Student: Which surface of the target does this minibinder cover?

Tutor: The target is a predicted acetyltransferase from Gammaproteobacteria. The binder's three helices cover nonpolar patches on its helices and the neighbouring loops, bordered by lysines and arginines.

Student: Here is the target sequence: MHLKYKITDPKCEDFSVLVQELNTALDLITADTGESSFERDEFNPVTDGCIVVYAQDKAIACGIFRKHQDGSCELKRMFSKVKGAGSYLISQLEWYARQKGYERAVLSTRRVNELAINFYKRQGYREIEPYGKYVHTDRSICLGKALTI

And here is the starting binder: QMPNYSPRMKAKIRELFRLIRQPEDDEDYDDYRESLLMLLSMDPDASEEIKRRVTEALIEDLQEKLREKRRRRQ

Predicted complex (target, then binder):
Amino acid sequence: MHLKYKITDPKCEDFSVLVQELNTALDLITADTGESSFERDEFNPVTDGCIVVYAQDKAIACGIFRKHQDGSCELKRMFSKVKGAGSYLISQLEWYARQKGYERAVLSTRRVNELAINFYKRQGYREIEPYGKYVHTDRSICLGKALTI
Amino acid sequence: QMPNYSPRMKAKIRELFRLIRQPEDDEDYDDYRESLLMLLSMDPDASEEIKRRVTEALIEDLQEKLREKRRRRQ
Repeated sequence: MHLKYKITDPKCEDFSVLVQELNTALDLITADTGESSFERDEFNPVTDGCIVVYAQDKAIACGIFRKHQDGSCELKRMFSKVKGAGSYLISQLEWYARQKGYERAVLSTRRVNELAINFYKRQGYREIEPYGKYVHTDRSICLGKALTI
Repeated sequence: QMPNYSPRMKAKIRELFRLIRQPEDDEDYDDYRESLLMLLSMDPDASEEIKRRVTEALIEDLQEKLREKRRRRQ
């Protein structure tokens, strides 16, 4: 499988279409006509990064990082619909974050979500001290990785 | 490119989805929505059985959070 990526913005058509395709597939399963939404995204193109991954000109994975605390960025909105695209995506996000000067990437997920935890651990992420709102709960695990040159 | 899930798995997806579509001002519910979409989309090697187990665990975790929220309103 030959993958390509594009540095972009989550308001761009390809990112929005990919998220909408996932919502449409979910709607078919649930027989629900209501929109699923992640309406609270704010994106600063100076500090943040967004990548879309393509196979044969089709968008198949996406993700963002946002500025977090000093020297760190936070991964969010990580989606993939093709086996292998998720690891490619996170590698490109990590490289791009390093180019912007970030020295660590962090994220959070539910402790019960073993698939997400195992995916990130395979990418070299390890448990870190909780950050932000996650300091007030033990339902989430925070993971981090040092970004190398 | 979504997997053709069994009726049992579809039922669990529906159950979790209905719970997470409730109106919220709590950022933790956004995390559950993200988890469901990631679970359905990001999986190099996971079987339907593993996905169903995680979906069931997310349902239970969310139900416990809802019970905790109701107690705090007292």

How is each variant judged?

Tutor: Structures and outcomes are computed rather than measured, reflecting how a model rates each variant's interface. Every change is made to the binder's best version so far, called the reference, and compared with it.

Student: What happens with S41T?

Tutor: Ser41 rests against target Leu22 and Ser80, hydrogen bonding to the latter's backbone. The change is predicted to be helpful and enters the reference. Thr41 only grazes target Leu22, Phe79, Ser80 and Lys81, so its contacts don't explain the gain.

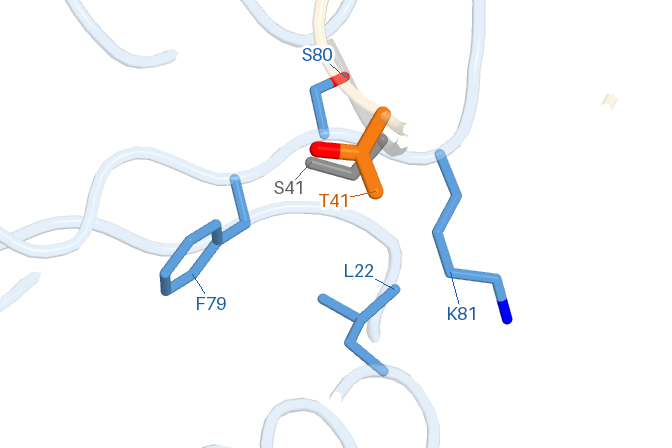
S41T is shown with the old side chain gray, the new one orange, and target Leu22, Phe79, Ser80 and Lys81 blue. Dashes in these pictures mark polar contacts in a single prediction; a bond that most other predictions lack is treated as absent in the text.

Student: What about L36F, A57Y and L58V together?

Tutor: Leu36 touches target Leu26, Ala57 meets target Val112, and Leu58 meets target Arg110 and Val112. This variant comes out far behind in the prediction. It cannot be placed reliably on the target, and no single change can be blamed.

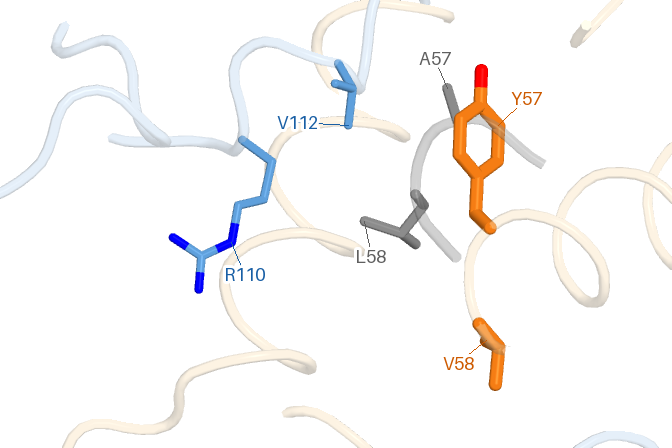
L58V and A57Y are laid onto the earlier pose beside target Arg110 and Val112.

Student: And D43F, in the loop after the second helix?

Tutor: Asp43 only brushes target Leu115 and Arg122. The variant is expected to be a stronger binder and becomes the reference. Phe43 lies against target Leu115, Ala116 and Phe119, probably burying a nonpolar patch that suits aspartate poorly.

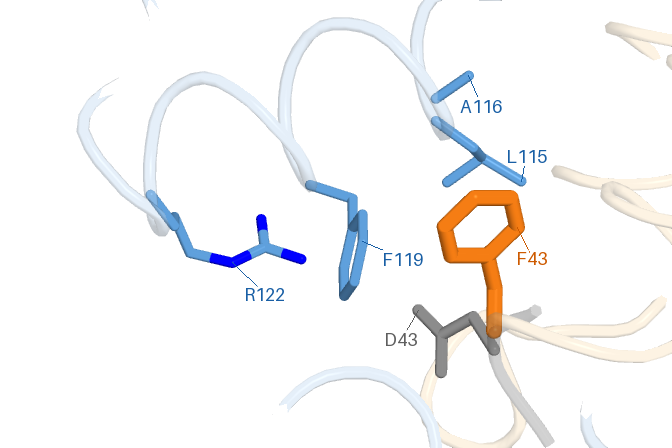
D43F is shown with target Leu115, Ala116, Phe119 and Arg122.

Student: Does D30I, in the second helix, matter?

Tutor: Asp30 touches target Ser37. The change is predicted to be harmless but brings no gain, so it isn't kept. Ile30 finds no lasting partner, suggesting this position contributes little.

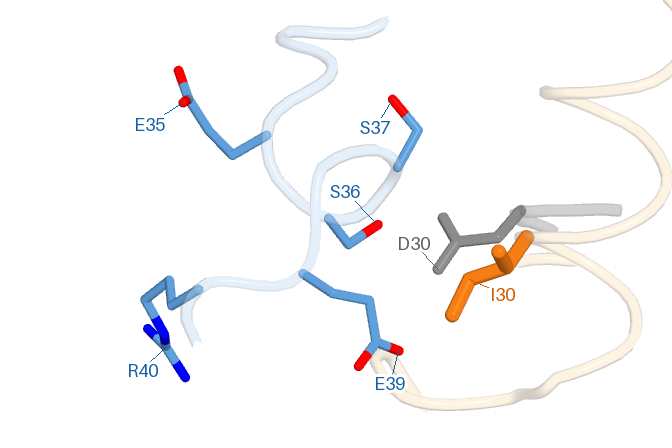
D30I appears near target Ser37 and Arg40.

Student: How does A46F fare?

Tutor: Ala46, in the binder's loop, sits against target Leu115. The predicted loss is large. No dependable placement emerges, though a ring may simply be too big for this spot.

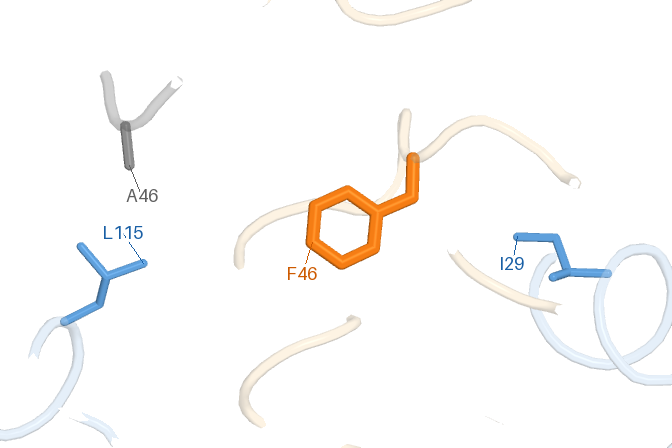
A46F is laid onto the earlier pose with target Ile29 and Leu115.

Student: What about I13Y, in the first helix?

Tutor: Ile13 leans on target Ile29. The variant comes out level in the prediction, and the reference stands. Tyr13 touches the same residue, so the extra bulk apparently adds little.

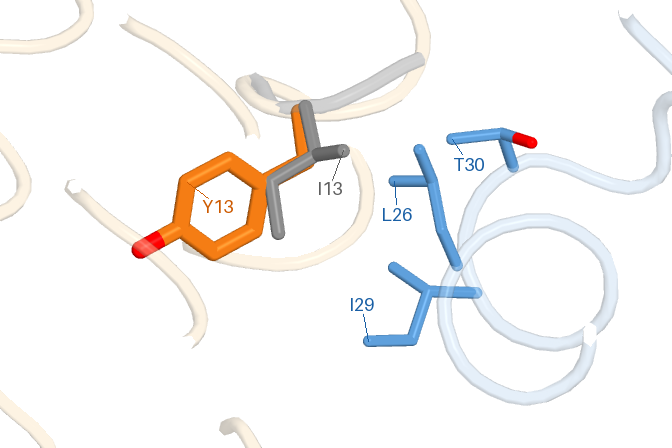
I13Y is shown with target Leu26, Ile29 and Thr30.

Student: And S35D, in the second helix?

Tutor: Ser35 scarcely reaches target Arg110 and Asn113. This is a predicted gain, and it is carried forward. Asp35 forms a salt bridge with target Arg110 and hydrogen bonds to its backbone and to target Thr109 and Asn113. Binder Asp31 also pairs with that arginine, while binder Asp61 lets go. A carboxylate likely suits this cluster of positive charge and hydrogen bond donors.

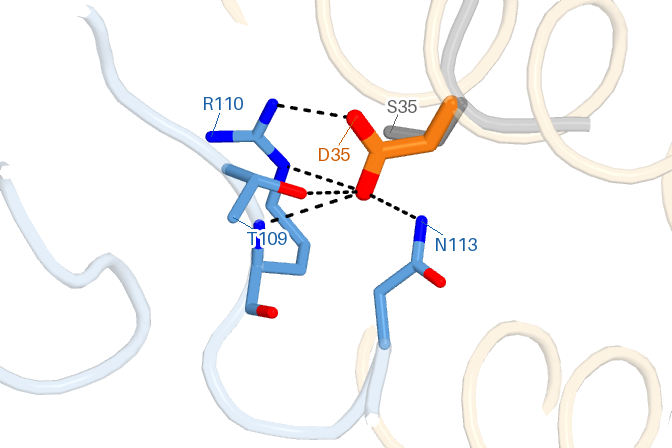
S35D appears beside target Thr109, Arg110 and Asn113.

Student: What do D35Q, K51F and E68Q do together?

Tutor: Asp35 holds that polar network, while in the third helix Lys51 skims target Leu115 and Glu68 pairs with target Arg139. The variant is a much poorer predicted binder. Gln35 still makes hydrogen bonds but loses the salt bridge and target Asn113. Phe51 hardly engages, and Gln68 replaces its salt bridge with a hydrogen bond. Removing two negative charges may be the cost, though no change is isolated.

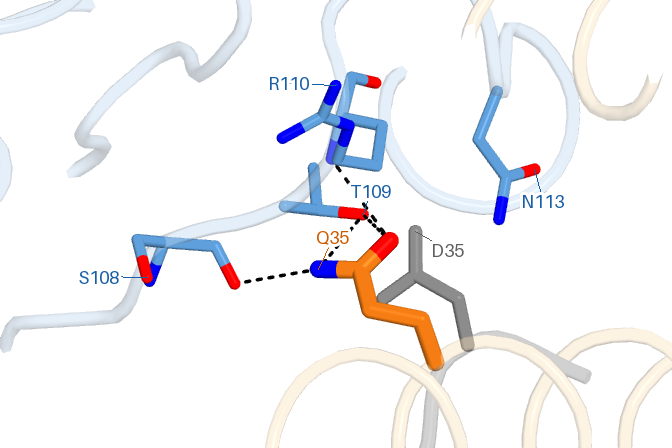
D35Q is shown with target Ser108, Thr109, Arg110 and Asn113.

Student: How about D61E, in the third helix?

Tutor: Asp61 forms a salt bridge with target Arg139. The change is predicted to be harmful. Glu61 pairs with target Arg110 instead, and binder Asp31 loses that partner, so the longer side chain may compete with an existing interaction.

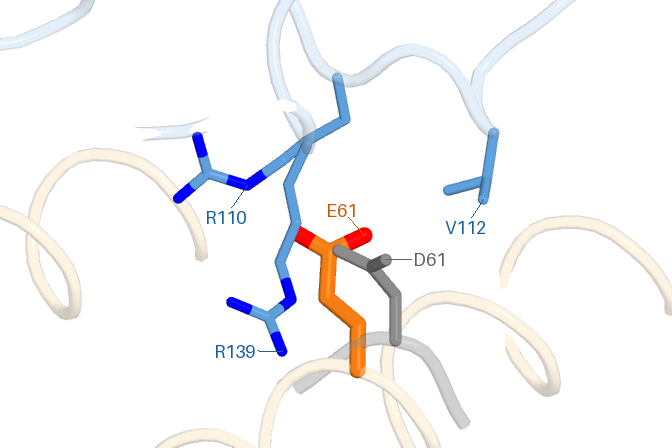
D61E appears with target Arg110, Val112 and Arg139.

Student: What happens with M42I?

Tutor: Met42, ending the second helix, nestles among target Met78, Phe79, Ser80, Gly86 and Phe119. The variant is expected to be a weaker binder. Ile42 keeps these partners except Gly86, and binder Glu34 and Asp35 lose salt bridges. A shorter, branched side chain probably fits this hollow less well than flexible methionine.

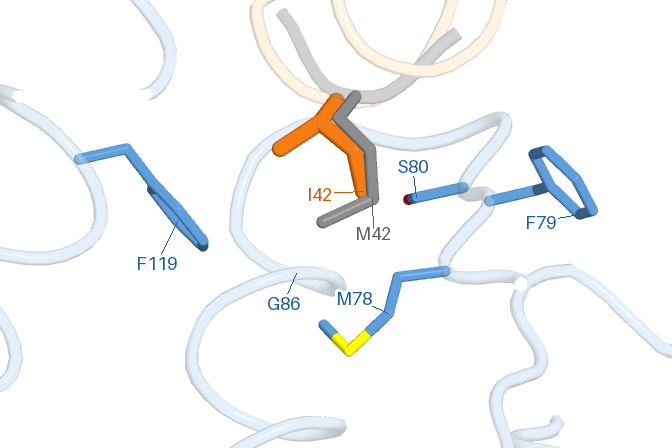
M42I is shown among target Met78, Phe79, Ser80, Gly86 and Phe119.

Student: And M38F, one turn earlier?

Tutor: Met38 contacts target Ala116, Phe119 and Tyr120. Predicted binding is about the same, so the reference stays. The new ring keeps those contacts and adds target Met78, while binder Asp35 loses its bond to target Asn113. There seems to be room for a ring, without net benefit.

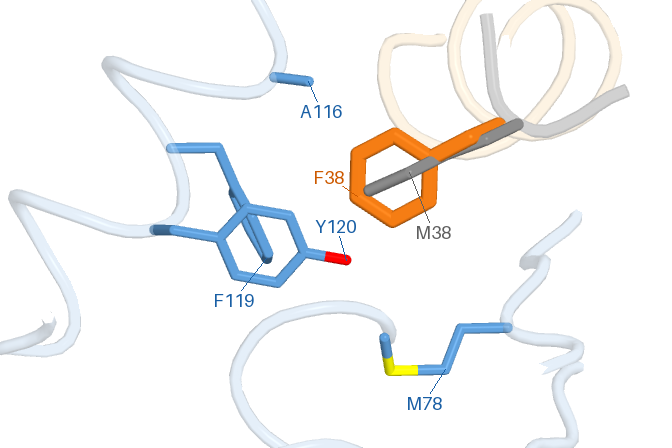
M38F appears with target Met78, Ala116, Phe119 and Tyr120.

Student: What does P44K do in the loop?

Tutor: Pro44 rests on target Lys83. The change is predicted to be harmless, and it isn't adopted. Lys44 hydrogen bonds to the backbone of target Lys81, but binder Met38 loses some packing, which may offset that.

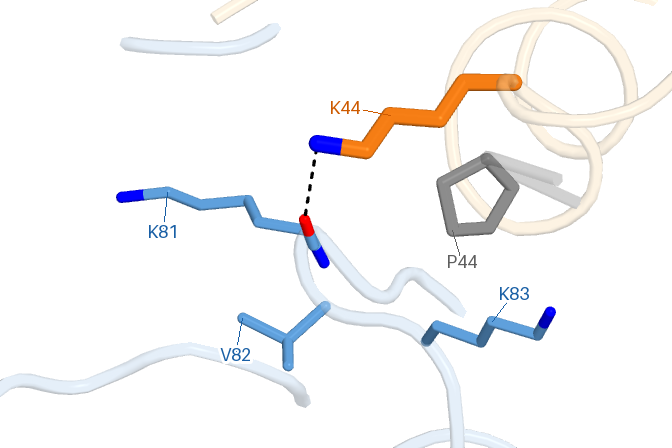
P44K is shown beside target Lys81, Val82 and Lys83.

Student: How does D31W fare?

Tutor: Asp31, in the second helix, forms salt bridges with target Arg110 and Lys133 and a hydrogen bond with target Tyr134. The variant falls far behind in the prediction. Trp31 touches all three but makes none of those bonds, and binder Asp35 loses its salt bridge too. Bulk apparently cannot replace charge here.

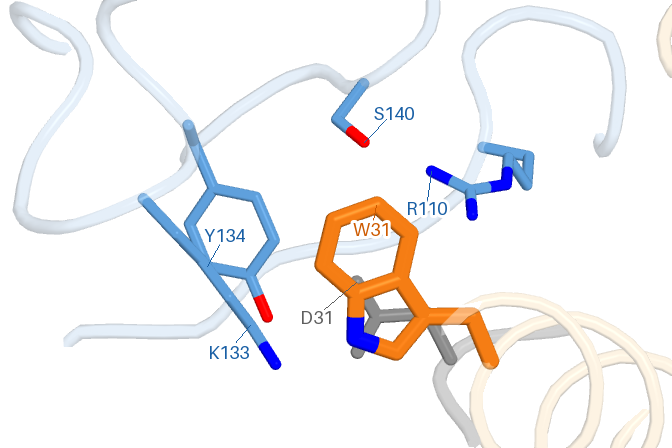
D31W appears with target Arg110, Lys133 and Tyr134.

Student: What about A46G?

Tutor: Ala46 has just a methyl side chain beside target Leu115. The change is predicted to be very harmful. Gly46 makes no sustained contact and may loosen the loop. Taken with A46F, this suggests the position needs a side chain, but a small one.

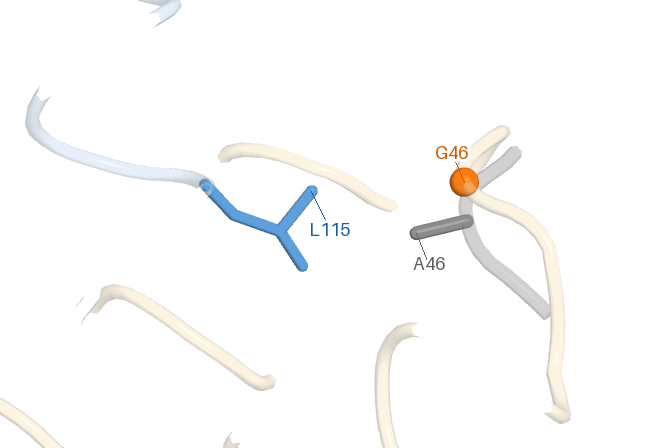
A46G is shown beside target Leu115.

Student: And D31M?

Tutor: Asp31 again starts out bonded to target Arg110, Lys133 and Tyr134. The variant is expected to be a much weaker binder. Met31 merely lies against the arginine. Since a flexible chain and a large ring both fall short, the missing carboxylate is the likely common cause.

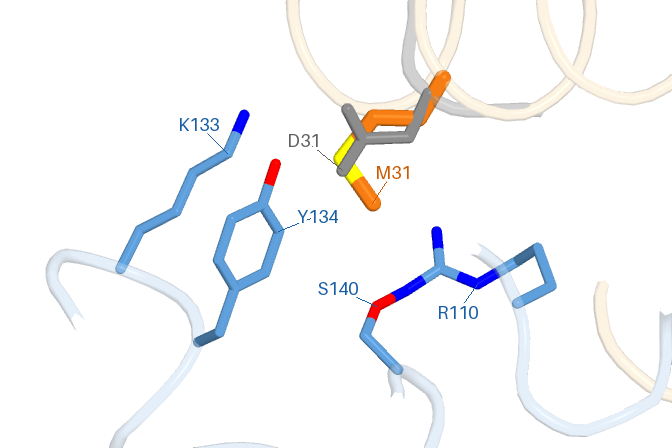
D31M appears with target Arg110, Lys133 and Tyr134.

Student: What happens with I50W, in the third helix?

Tutor: Ile50 presses against target Leu115. The result is a large predicted loss. Trp50 still touches that leucine, but binder Asp31 loses target Arg110. Perhaps the bulky ring nudges the binder enough to disturb its polar contacts.

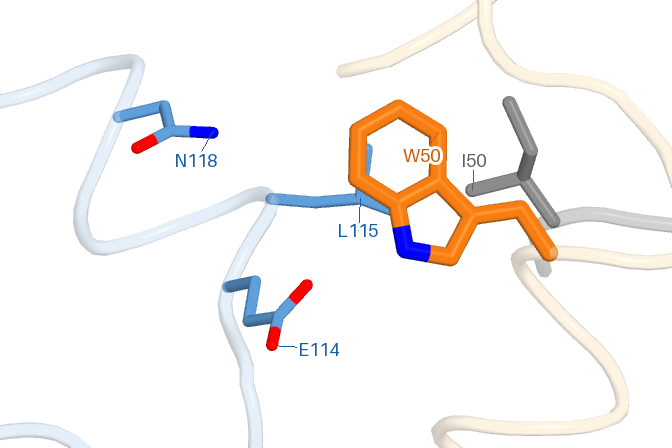
I50W is shown with target Glu114, Leu115 and Asn118.

Student: How about F43W?

Tutor: Phe43 covers target Leu115, Ala116 and Phe119. The variant is a far poorer predicted binder. Trp43 retains only Phe119, the binder shifts, and its first helix loses contacts with target Ile29. The larger ring probably doesn't fit the patch.

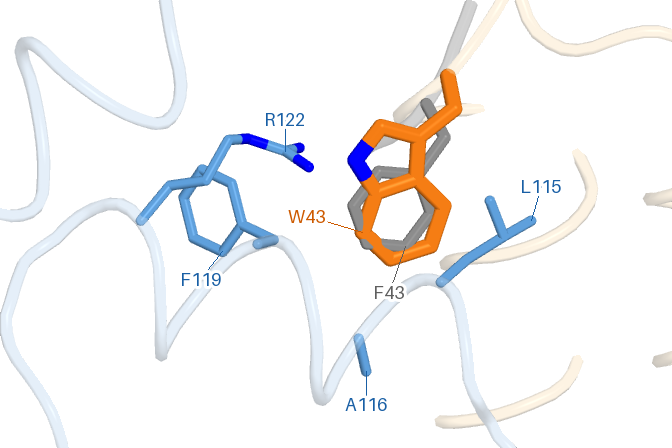
F43W appears with target Leu115, Ala116, Phe119 and Arg122.

Student: What about combining P3E, M42I and F43D?

Tutor: Pro3 has no regular partner, Met42 occupies the hollow by target Met78, and Phe43 covers the patch around target Leu115. The combination comes out behind in the prediction. Glu3 stays unengaged, Ile42 keeps only target Phe119, and Asp43 trades its packing for a salt bridge with target Arg122. Lost nonpolar contact is the likely cause, consistent with the single changes at positions 42 and 43.

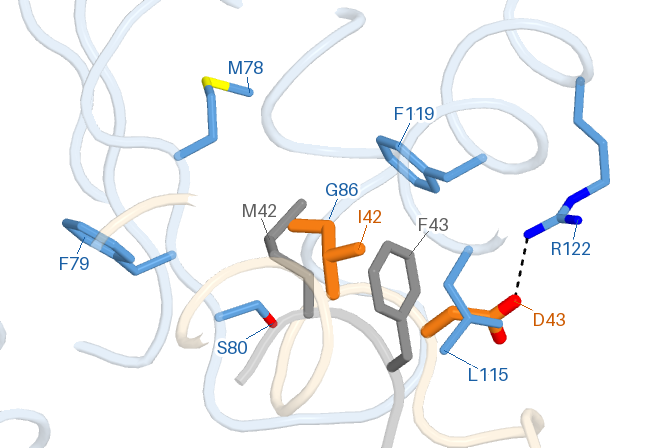
M42I and F43D are shown with target Met78, Phe79, Leu115, Phe119 and Arg122.

Student: And M2F, L39V and P44R together?

Tutor: Met2, near the binder's amino terminus, touches target Ala25 and Leu26. Leu39 in the second helix meets target Leu115, and Pro44 meets target Lys83. The variant comes out ahead in the prediction and becomes the reference. Phe2 spreads over target Leu22, Ala25 and Ile29, and Val39 keeps target Leu115. Arg44 lies along target Lys81 and Lys83, hydrogen bonding to the former's backbone. Broader packing may help, but the credit cannot be divided.

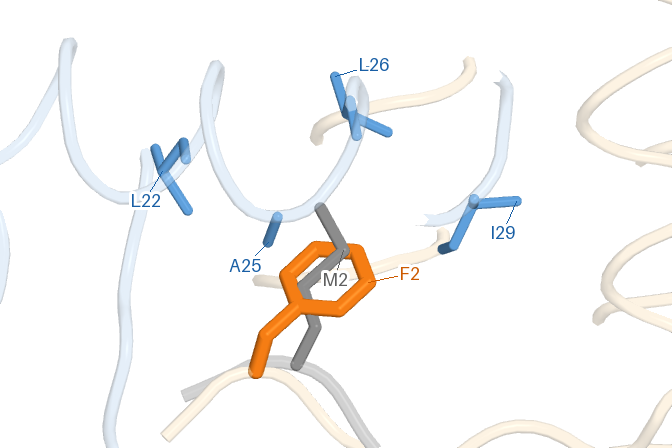
M2F appears with target Leu22, Ala25, Leu26 and Ile29.

Student: Which design is best overall?

Tutor: That latest reference, which carries M2F, S35D, L39V, S41T, D43F and P44R. It is expected to be a much stronger binder than the start, with a confidently modelled interface. Its sequence is: QFPNYSPRMKAKIRELFRLIRQPEDDEDYDDYREDLLMVLTMFRDASEEIKRRVTEALIEDLQEKLREKRRRRQ

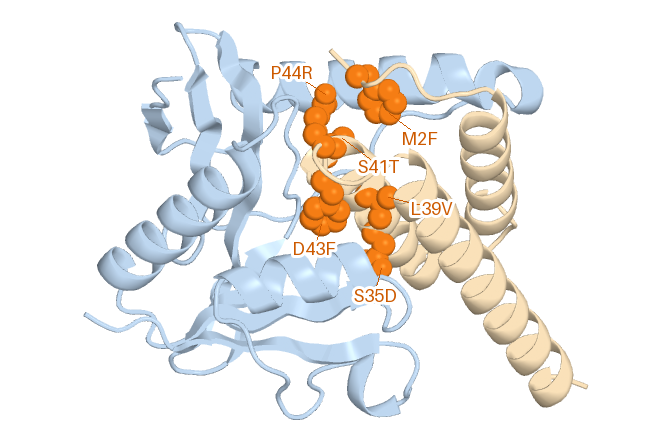
The final complex shows the target in pale blue and the binder in pale orange, with side chains that differ from the start as orange spheres.

Student: So what does this target want from a binder?

Tutor: The predictions favor aspartates at binder positions 31 and 35, facing target Arg110 and its polar neighbours, and aspartate over glutamate at 61, paired with target Arg139. They also favor well-fitted nonpolar side chains: methionine at 42 in the hollow by target Met78, phenylalanine at 43 across target Leu115, Ala116 and Phe119, and alanine at 46 and isoleucine at 50 around that same leucine. Binder Thr41 is favored too, as are Phe2, Val39 and Arg44 as a set, while positions 13, 30 and 38 each tolerate the one substitution tried.

They disfavor removing the charge at 31, isoleucine at 42, aspartate at 43, tryptophan at 43 or 50, and either glycine or phenylalanine at 46. Around target Leu115, the size of a side chain appears to matter as much as its nonpolar character.